# Mutating a minibinder against an archaeal Roadblock/LAMTOR2 protein

The target was a Roadblock/LAMTOR2 domain-containing protein from Archaea. Its site spanned a helical surface, neighbouring strands and nearby loops.

Target sequence: MEILSRIDEATNLLEDLQQRVPDLNDLAIARTNGLIIVSLRKSISVGDNKSERLLGGMASALFSISKRAAEKLLKGNFNSLNIEIDTGNIFLIYTGKVILIALTKKDPNLGLLSLELEDAAEKLNTIFK

Starting minibinder, 84 residues: DAIEQFKQALKFLAINMIAFINAAPDSDKKGKKQLAKLLKDFKTVAKKLQKFLDSPDEKAEKKLAKAVKKAKKNIKKYKKNKKQ

Here is the predicted structure of the unmutated complex.
């Protein structure tokens, strides 16, 4: 009951975020071990558990590598990353308990994205204490 | 240096992740085979990158570079086919 309420609250948060920020293609929330908690994927995204596990595993691997690099190469704590590629951006934001994953279109409004994603991460930190 | 090699490999992993997410729902038989290669390449690059971060010696660097080179070739093939 309480877990389902938190998932519903997080889903509503991501749905509202996607409406307000048209540059967003996909949003997801994952635990650090790769378990997807909420996923808002566009179009005919299928409920294939194997595909969802692989997506979660990819996000978990990126988080783990980035955290290790921050510690070993930069002597720091990982907070977030933004990877710009030719087809869009990948944002991974660590909220302290879960990972917020955002995939964007090419050439997004970075100012708006930064503000909205940071706000969402703070709210997620409250939801998933 | 190690930071630049990390950035290049991380960017490559991100490209594979996006390719998988974008292609999986609508893939035909040929596209599914290419996605399987991209996924395999992602796992290989991720494994070699973790080994490089743990022990950034010349041997680990060469293995990582080889994995990235192979994966870049497969991404080029995927992009060419997607334009159809």
């Amino acid at each position: 009951m309480e877990i389902l309420s938190r998932i519903d609250e997080a889903t509503n948060l991501l749905e509202d975020l996607q409406q307000r920020v048209p540059d967003l293609n996909d949003l997801a929330i994952a635990r650090t071990n790769g378990l997807i908690i909420v996923s808002l994927r566009k179009s005919i995204s299928v409920g294939d558990n194997k595909s969802e596990r692989l997506l979660g595993g990819m996000a978990s691997a990126l988080f783990s590598i980035s955290k290790r690099a921050a510690e070993k190469l930069l002597k720091g704590n990982f907070n977030s990353l933004n990877i710009e590629i030719d087809t869009g951006n990948i944002f991974l934001i660590y909220t302290g308990k879960v990972i917020l994953i955002a995939l964007t279109k090419k050439d997004p409004n970075l100012g708006l994205l930064s503000l909205e994603l940071e706000d969402a991460a703070e709210k997620l930190n409250t939801i998933f204490k | 240096d190690a930071i630049e090699q990390f950035k290049q490999a991380l960017k490559f992993l991100a490209i594979n992740m996006i390719a998988f997410i974008n292609a999986a729902p609508d893939s035909d038989k040929k596209g599914k085979k290419q996605l399987a290669k991209l996924l395999k390449d992602f796992k290989t690059v991720a494994k070699k990158l973790q080994k490089f971060l743990d022990s950034p010696d010349e041997k680990a660097e060469k293995k990582l570079a080889k994995a990235v080179k192979k994966a870049k070739k497969n991404i080029k093939k995927y992009k060419k086919n997607k334009k159809q």

All structures and outcomes here came from computation, not measurement. Each candidate was made from the best design so far, called the current lead, and compared with it. Mutations always refer to the binder.

## 1. F6→E/K43→M

The starting design could not be placed reliably on the target, so F6 in helix 1 and K43 in helix 2 had no assignable contacts. Mutating them was predicted to be deleterious. The candidate also lacked a dependable pose, leaving the cause open.

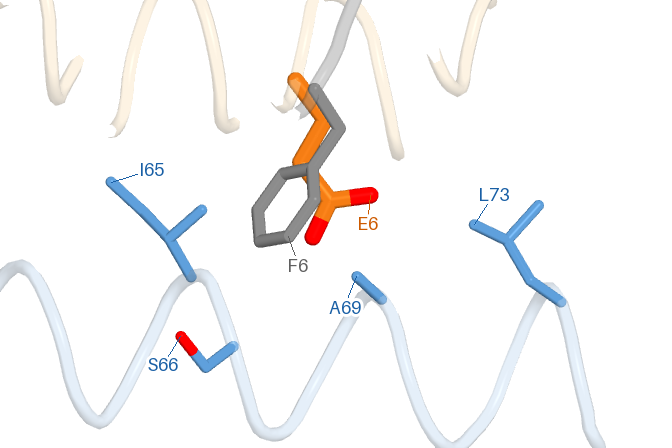
F6→E near target I65, S66, A69 and L73, with the old side chain gray, the new one orange and target residues blue. These views use one predicted model apiece and draw its polar contacts as dashes; the text goes by what most predictions agree on, which may be fewer bonds.

## 2. F6→H/D54→E

Histidine replaced F6, and the acidic D54 in helix 2 was lengthened; neither had known partners. This candidate underperformed in silico, and its placement was too uncertain to show why.

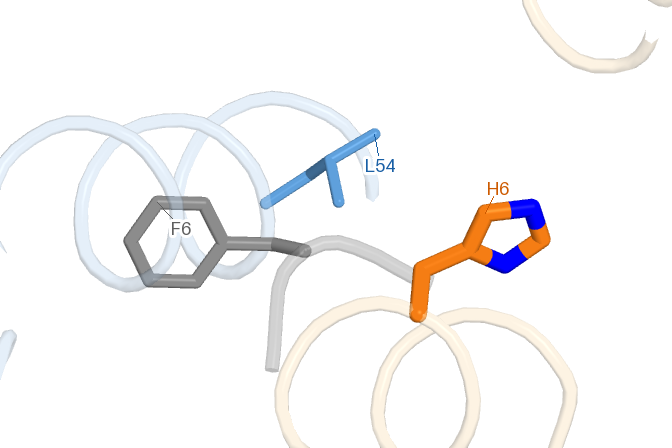
F6→H near target L54, with the old binder laid onto the new pose.

## 3. K11→A/L49→Y

These mutations removed a charge from helix 1 and added a ring to helix 2, at positions with undefined contacts. The modelled interaction got weaker, with no trustworthy interface to explain it.

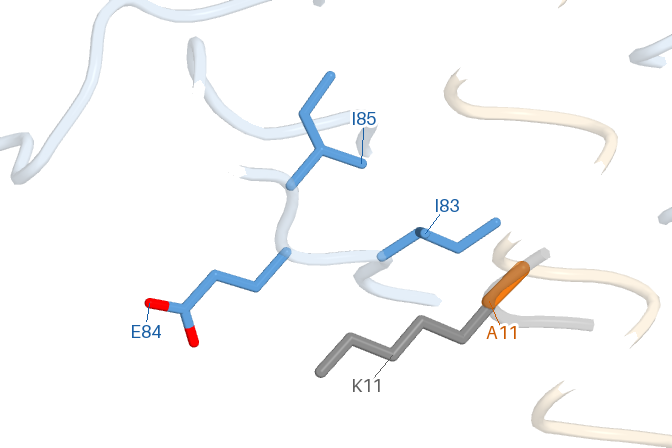
K11→A beside target I83, E84 and I85.

## 4. I15→K/A19→F

I15 and A19, both in helix 1, had no established partners. Their replacement was predicted to be neutral and was not kept. K15 lay against target I85, presumably through its hydrocarbon stem, while F19 found no consistent contact.

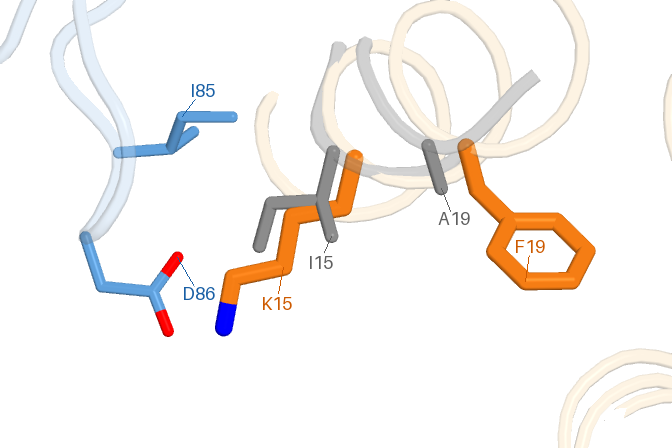
I15→K/A19→F with target I85 and D86.

## 5. D54→W

A bulky aromatic replaced D54, whose contacts were unresolved. By the model, this candidate was less likely to bind. The loss belonged to this mutation alone, but no reliable structure accounted for it.

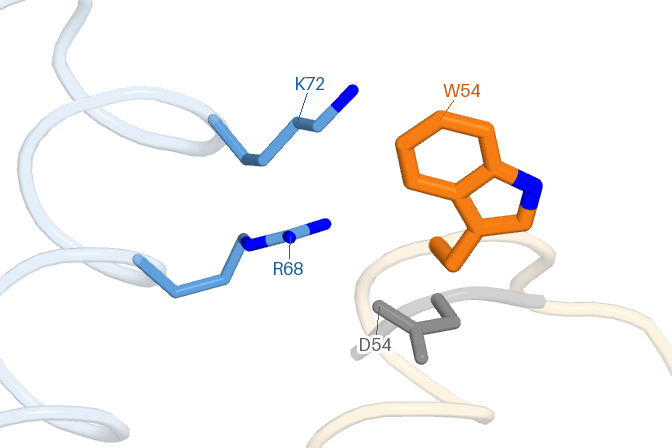
D54→W near target R68 and K72.

## 6. A14→R/L53→E

Charged residues replaced nonpolar A14 in helix 1 and L53 in helix 2, neither yet located on the target. The candidate was predicted to bind more weakly. Its pose stayed uncertain, though lost hydrophobic surface was a possible cause.

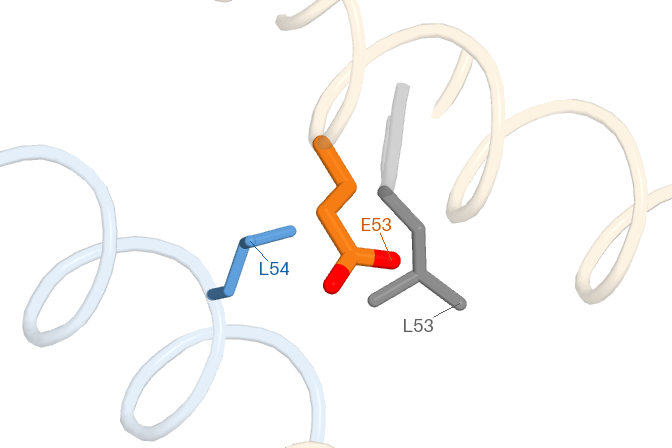
L53→E near target L54, with the old binder laid onto the new pose.

## 7. L53→E/D54→E

Adjacent helix 2 residues with unknown partners both became glutamate. The pair underperformed in silico, again without a settled pose. L53→E had now appeared in two setbacks, but never alone.

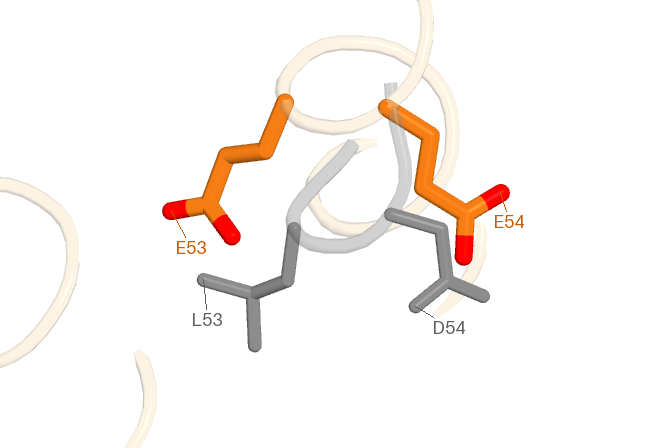
L53→E/D54→E, with the old binder laid onto the new pose and no target residue close enough to draw.

## 8. F6→M/M17→V

Two helix 1 residues with unresolved contacts became smaller while staying nonpolar. The change was predicted to be deleterious. No dependable contacts emerged to implicate either mutation.

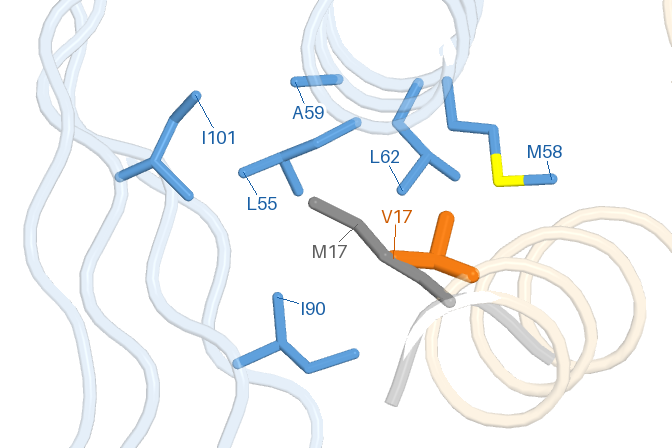
M17→V among target L55, M58, A59, L62, I90 and I101.

## 9. L13→I

L13 in helix 1, also without assigned partners, was exchanged for its isomer. The modelled interaction weakened, and the pose remained unclear. Isoleucine branches next to the backbone and may have suited the helix less well.

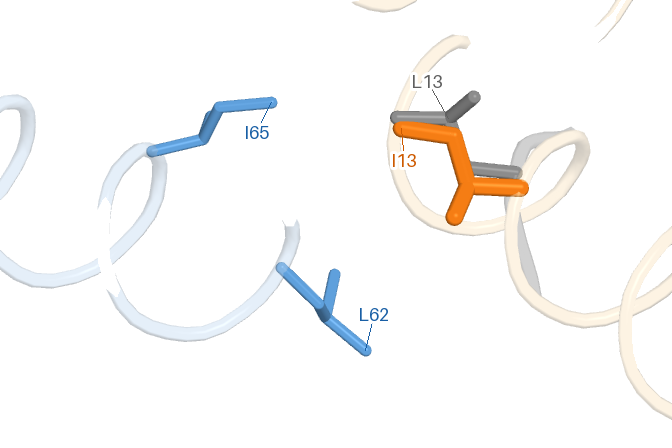
L13→I beside target L62 and I65.

## 10. I21→M

The current lead was still the starting design, with no defined contacts for I21 in helix 1. With methionine there, the candidate outperformed it in silico and became the current lead.

The binder now had a credible pose, with M21 against target R41, L55 and L103. A flexible, unbranched side chain probably reached between the target's helix and strand more easily.

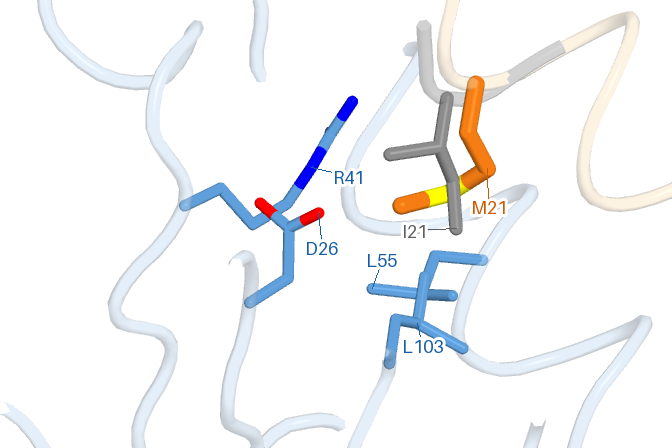
I21→M with target D26, R41, L55 and L103.

## 11. F42→V

In the current lead, F42 in helix 2 rested against target M58 and A61. Valine was predicted to be strongly deleterious, and the binder could no longer be placed reliably. The short side chain probably could not cover the nonpolar patch beneath the ring.

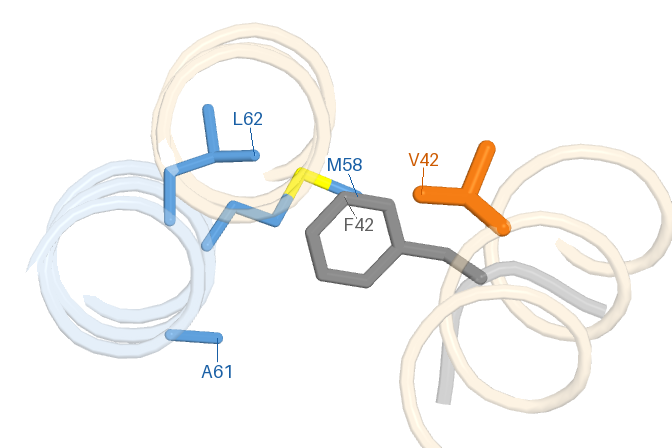
F42→V near target M58, A61 and L62, with the variant laid onto the earlier design's pose.

## 12. M17→Q

M17 contacted target M58 from helix 1. Glutamine made binding less likely, by the model, and left the pose uncertain. Since these side chains are similar in length, the likely problem was a polar amide in nonpolar surroundings.

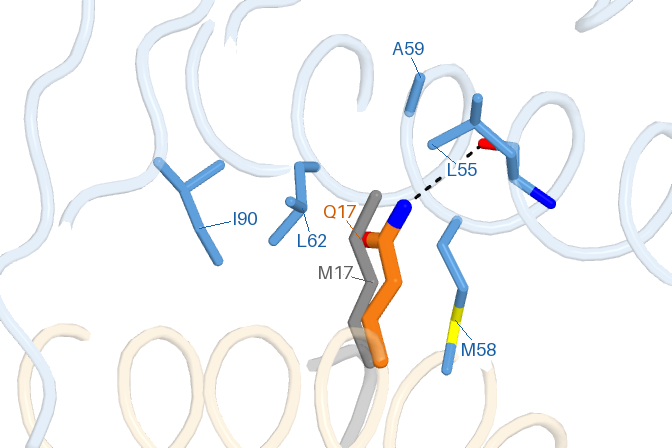
M17→Q among target L55, M58, A59, L62 and I90.

## 13. A24→N/Q50→L

A24 in helix 1 only grazed target S51, while Q50 in helix 2 met target I65. Together the mutations were predicted to be beneficial, and both were carried forward.

N24 had no persistent partner, whereas L50 touched target I65 and R68. Binder M17 gained target I90, and a salt bridge between binder K79 and target D86 disappeared. Leucine plausibly suited the isoleucine and the arginine's stem, although its effect was not isolated.

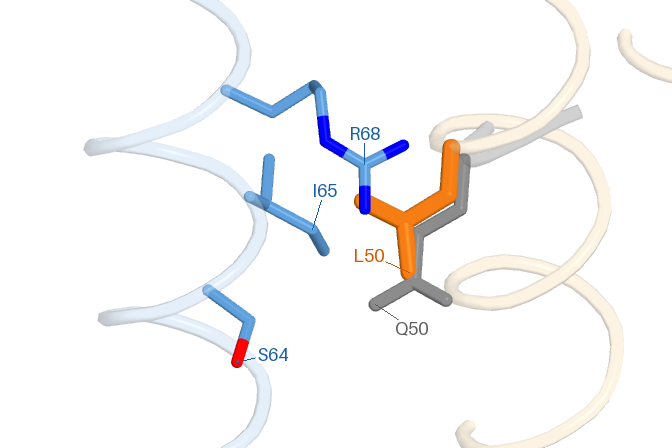
Q50→L beside target S64, I65 and R68.

## 14. I18→L/L39→Y

I18 in helix 1 lay against target strand residues I85 and I90, and L39 in helix 2 against target L54. Predicted to bind more tightly, this candidate became the current lead.

Those contacts persisted, with L18 adding target G88 and L103, and Y39 adding target M58. Binder F6, M21 and F42 also gained target L73, M58 and L62, respectively. The helices may have settled more closely, but neither mutation could be credited separately.

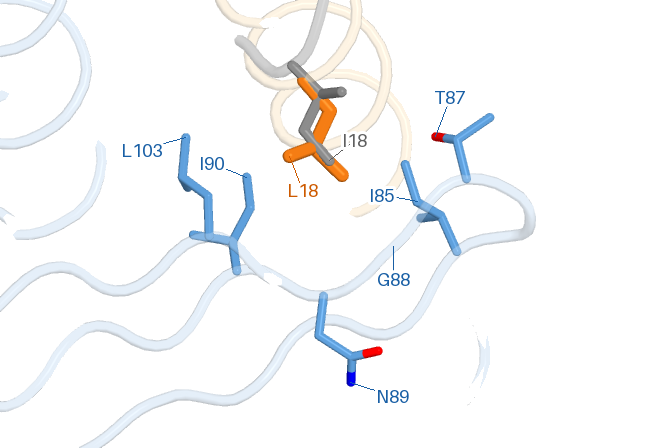
I18→L among target I85, T87, G88, N89, I90 and L103.

## 15. N24→W

Tryptophan replaced N24, which made no lasting target contact from its place late in helix 1. The modelled interaction got stronger, and the mutation was kept.

W24 formed a hydrogen bond with target D48 and lay along target K50, S51 and L54, while binder P25 gained target S43. Tryptophan offers both a broad ring and a hydrogen-bond donor, which probably suited this partly polar edge.

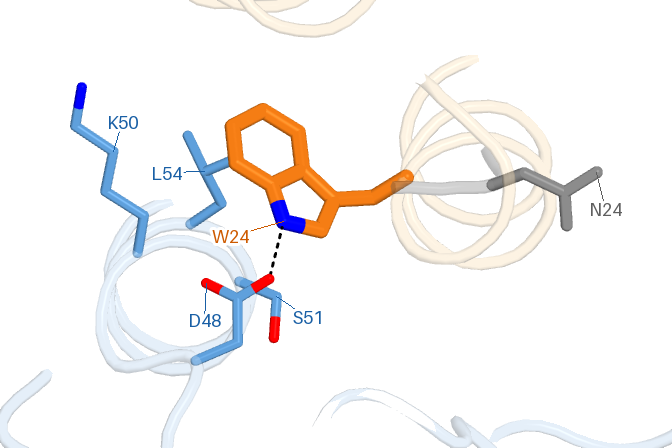
N24→W with target D48, K50, S51 and L54, with the old binder laid onto the new pose.

## 16. F20→I/L38→I

F20 in helix 1 touched target M58, while L38 in helix 2 had no regular target partner. The double mutant outperformed the current lead in silico and replaced it.

I20 still touched target M58, and I38 remained unengaged. Binder M21 gained target L54, and binder F42 regained target A61. Removing the ring may have let its neighbours approach, though an effect of I38 on the binder's own packing was also possible.

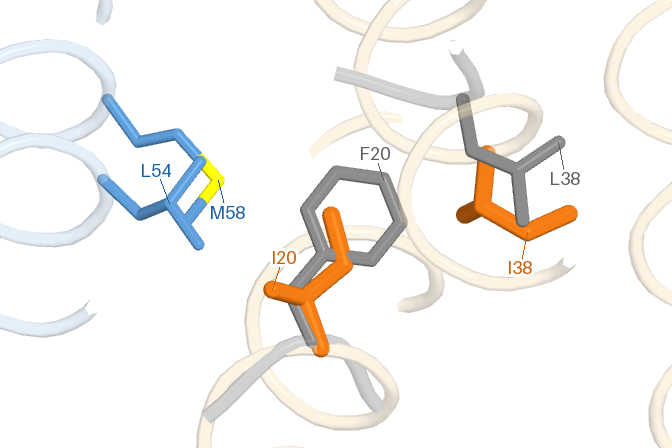
F20→I/L38→I near target L54 and M58.

## The final design and what the target wants

Candidate 16 was the best design, carrying I18→L/F20→I/I21→M/A24→W/L38→I/L39→Y/Q50→L. It far outperformed the start in silico, and its interface was confidently predicted.

Final sequence: DAIEQFKQALKFLAINMLAIMNAWPDSDKKGKKQLAKIYKDFKTVAKKLLKFLDSPDEKAEKKLAKAVKKAKKNIKKYKKNKKQ

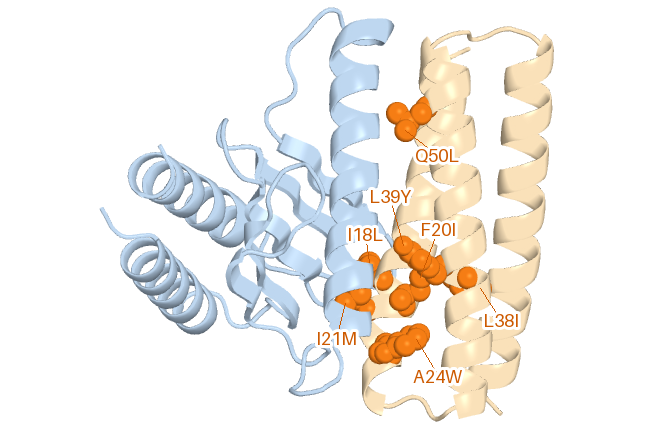
The final complex, with the target pale blue, the binder pale orange and side chains that differ from the start as orange spheres.

The predictions favored a mostly hydrophobic face spread over two binder helices. Around target M58, single mutations supported flexible methionine at binder position 21, nonpolar methionine at 17 and a large aromatic at 42. Binder I20 and Y39 joined this patch, while L10, A14, I15 and L18 covered the target's strands.

At one end, the model favored tryptophan at binder position 24, combining packing with a hydrogen bond. At the other, binder F6, L49, L50 and L53 covered the target helix between I65 and L73, and binder D54 formed a salt bridge with target R68. Support for L18, I20, I38, Y39 and L50 in the binder came only from paired mutations.

The predictions argued against shrinking binder F42 to valine or making M17 polar. With less structural support, they also disfavored L13→I, D54→W and the combinations that replaced F6 or put a charge at position 53.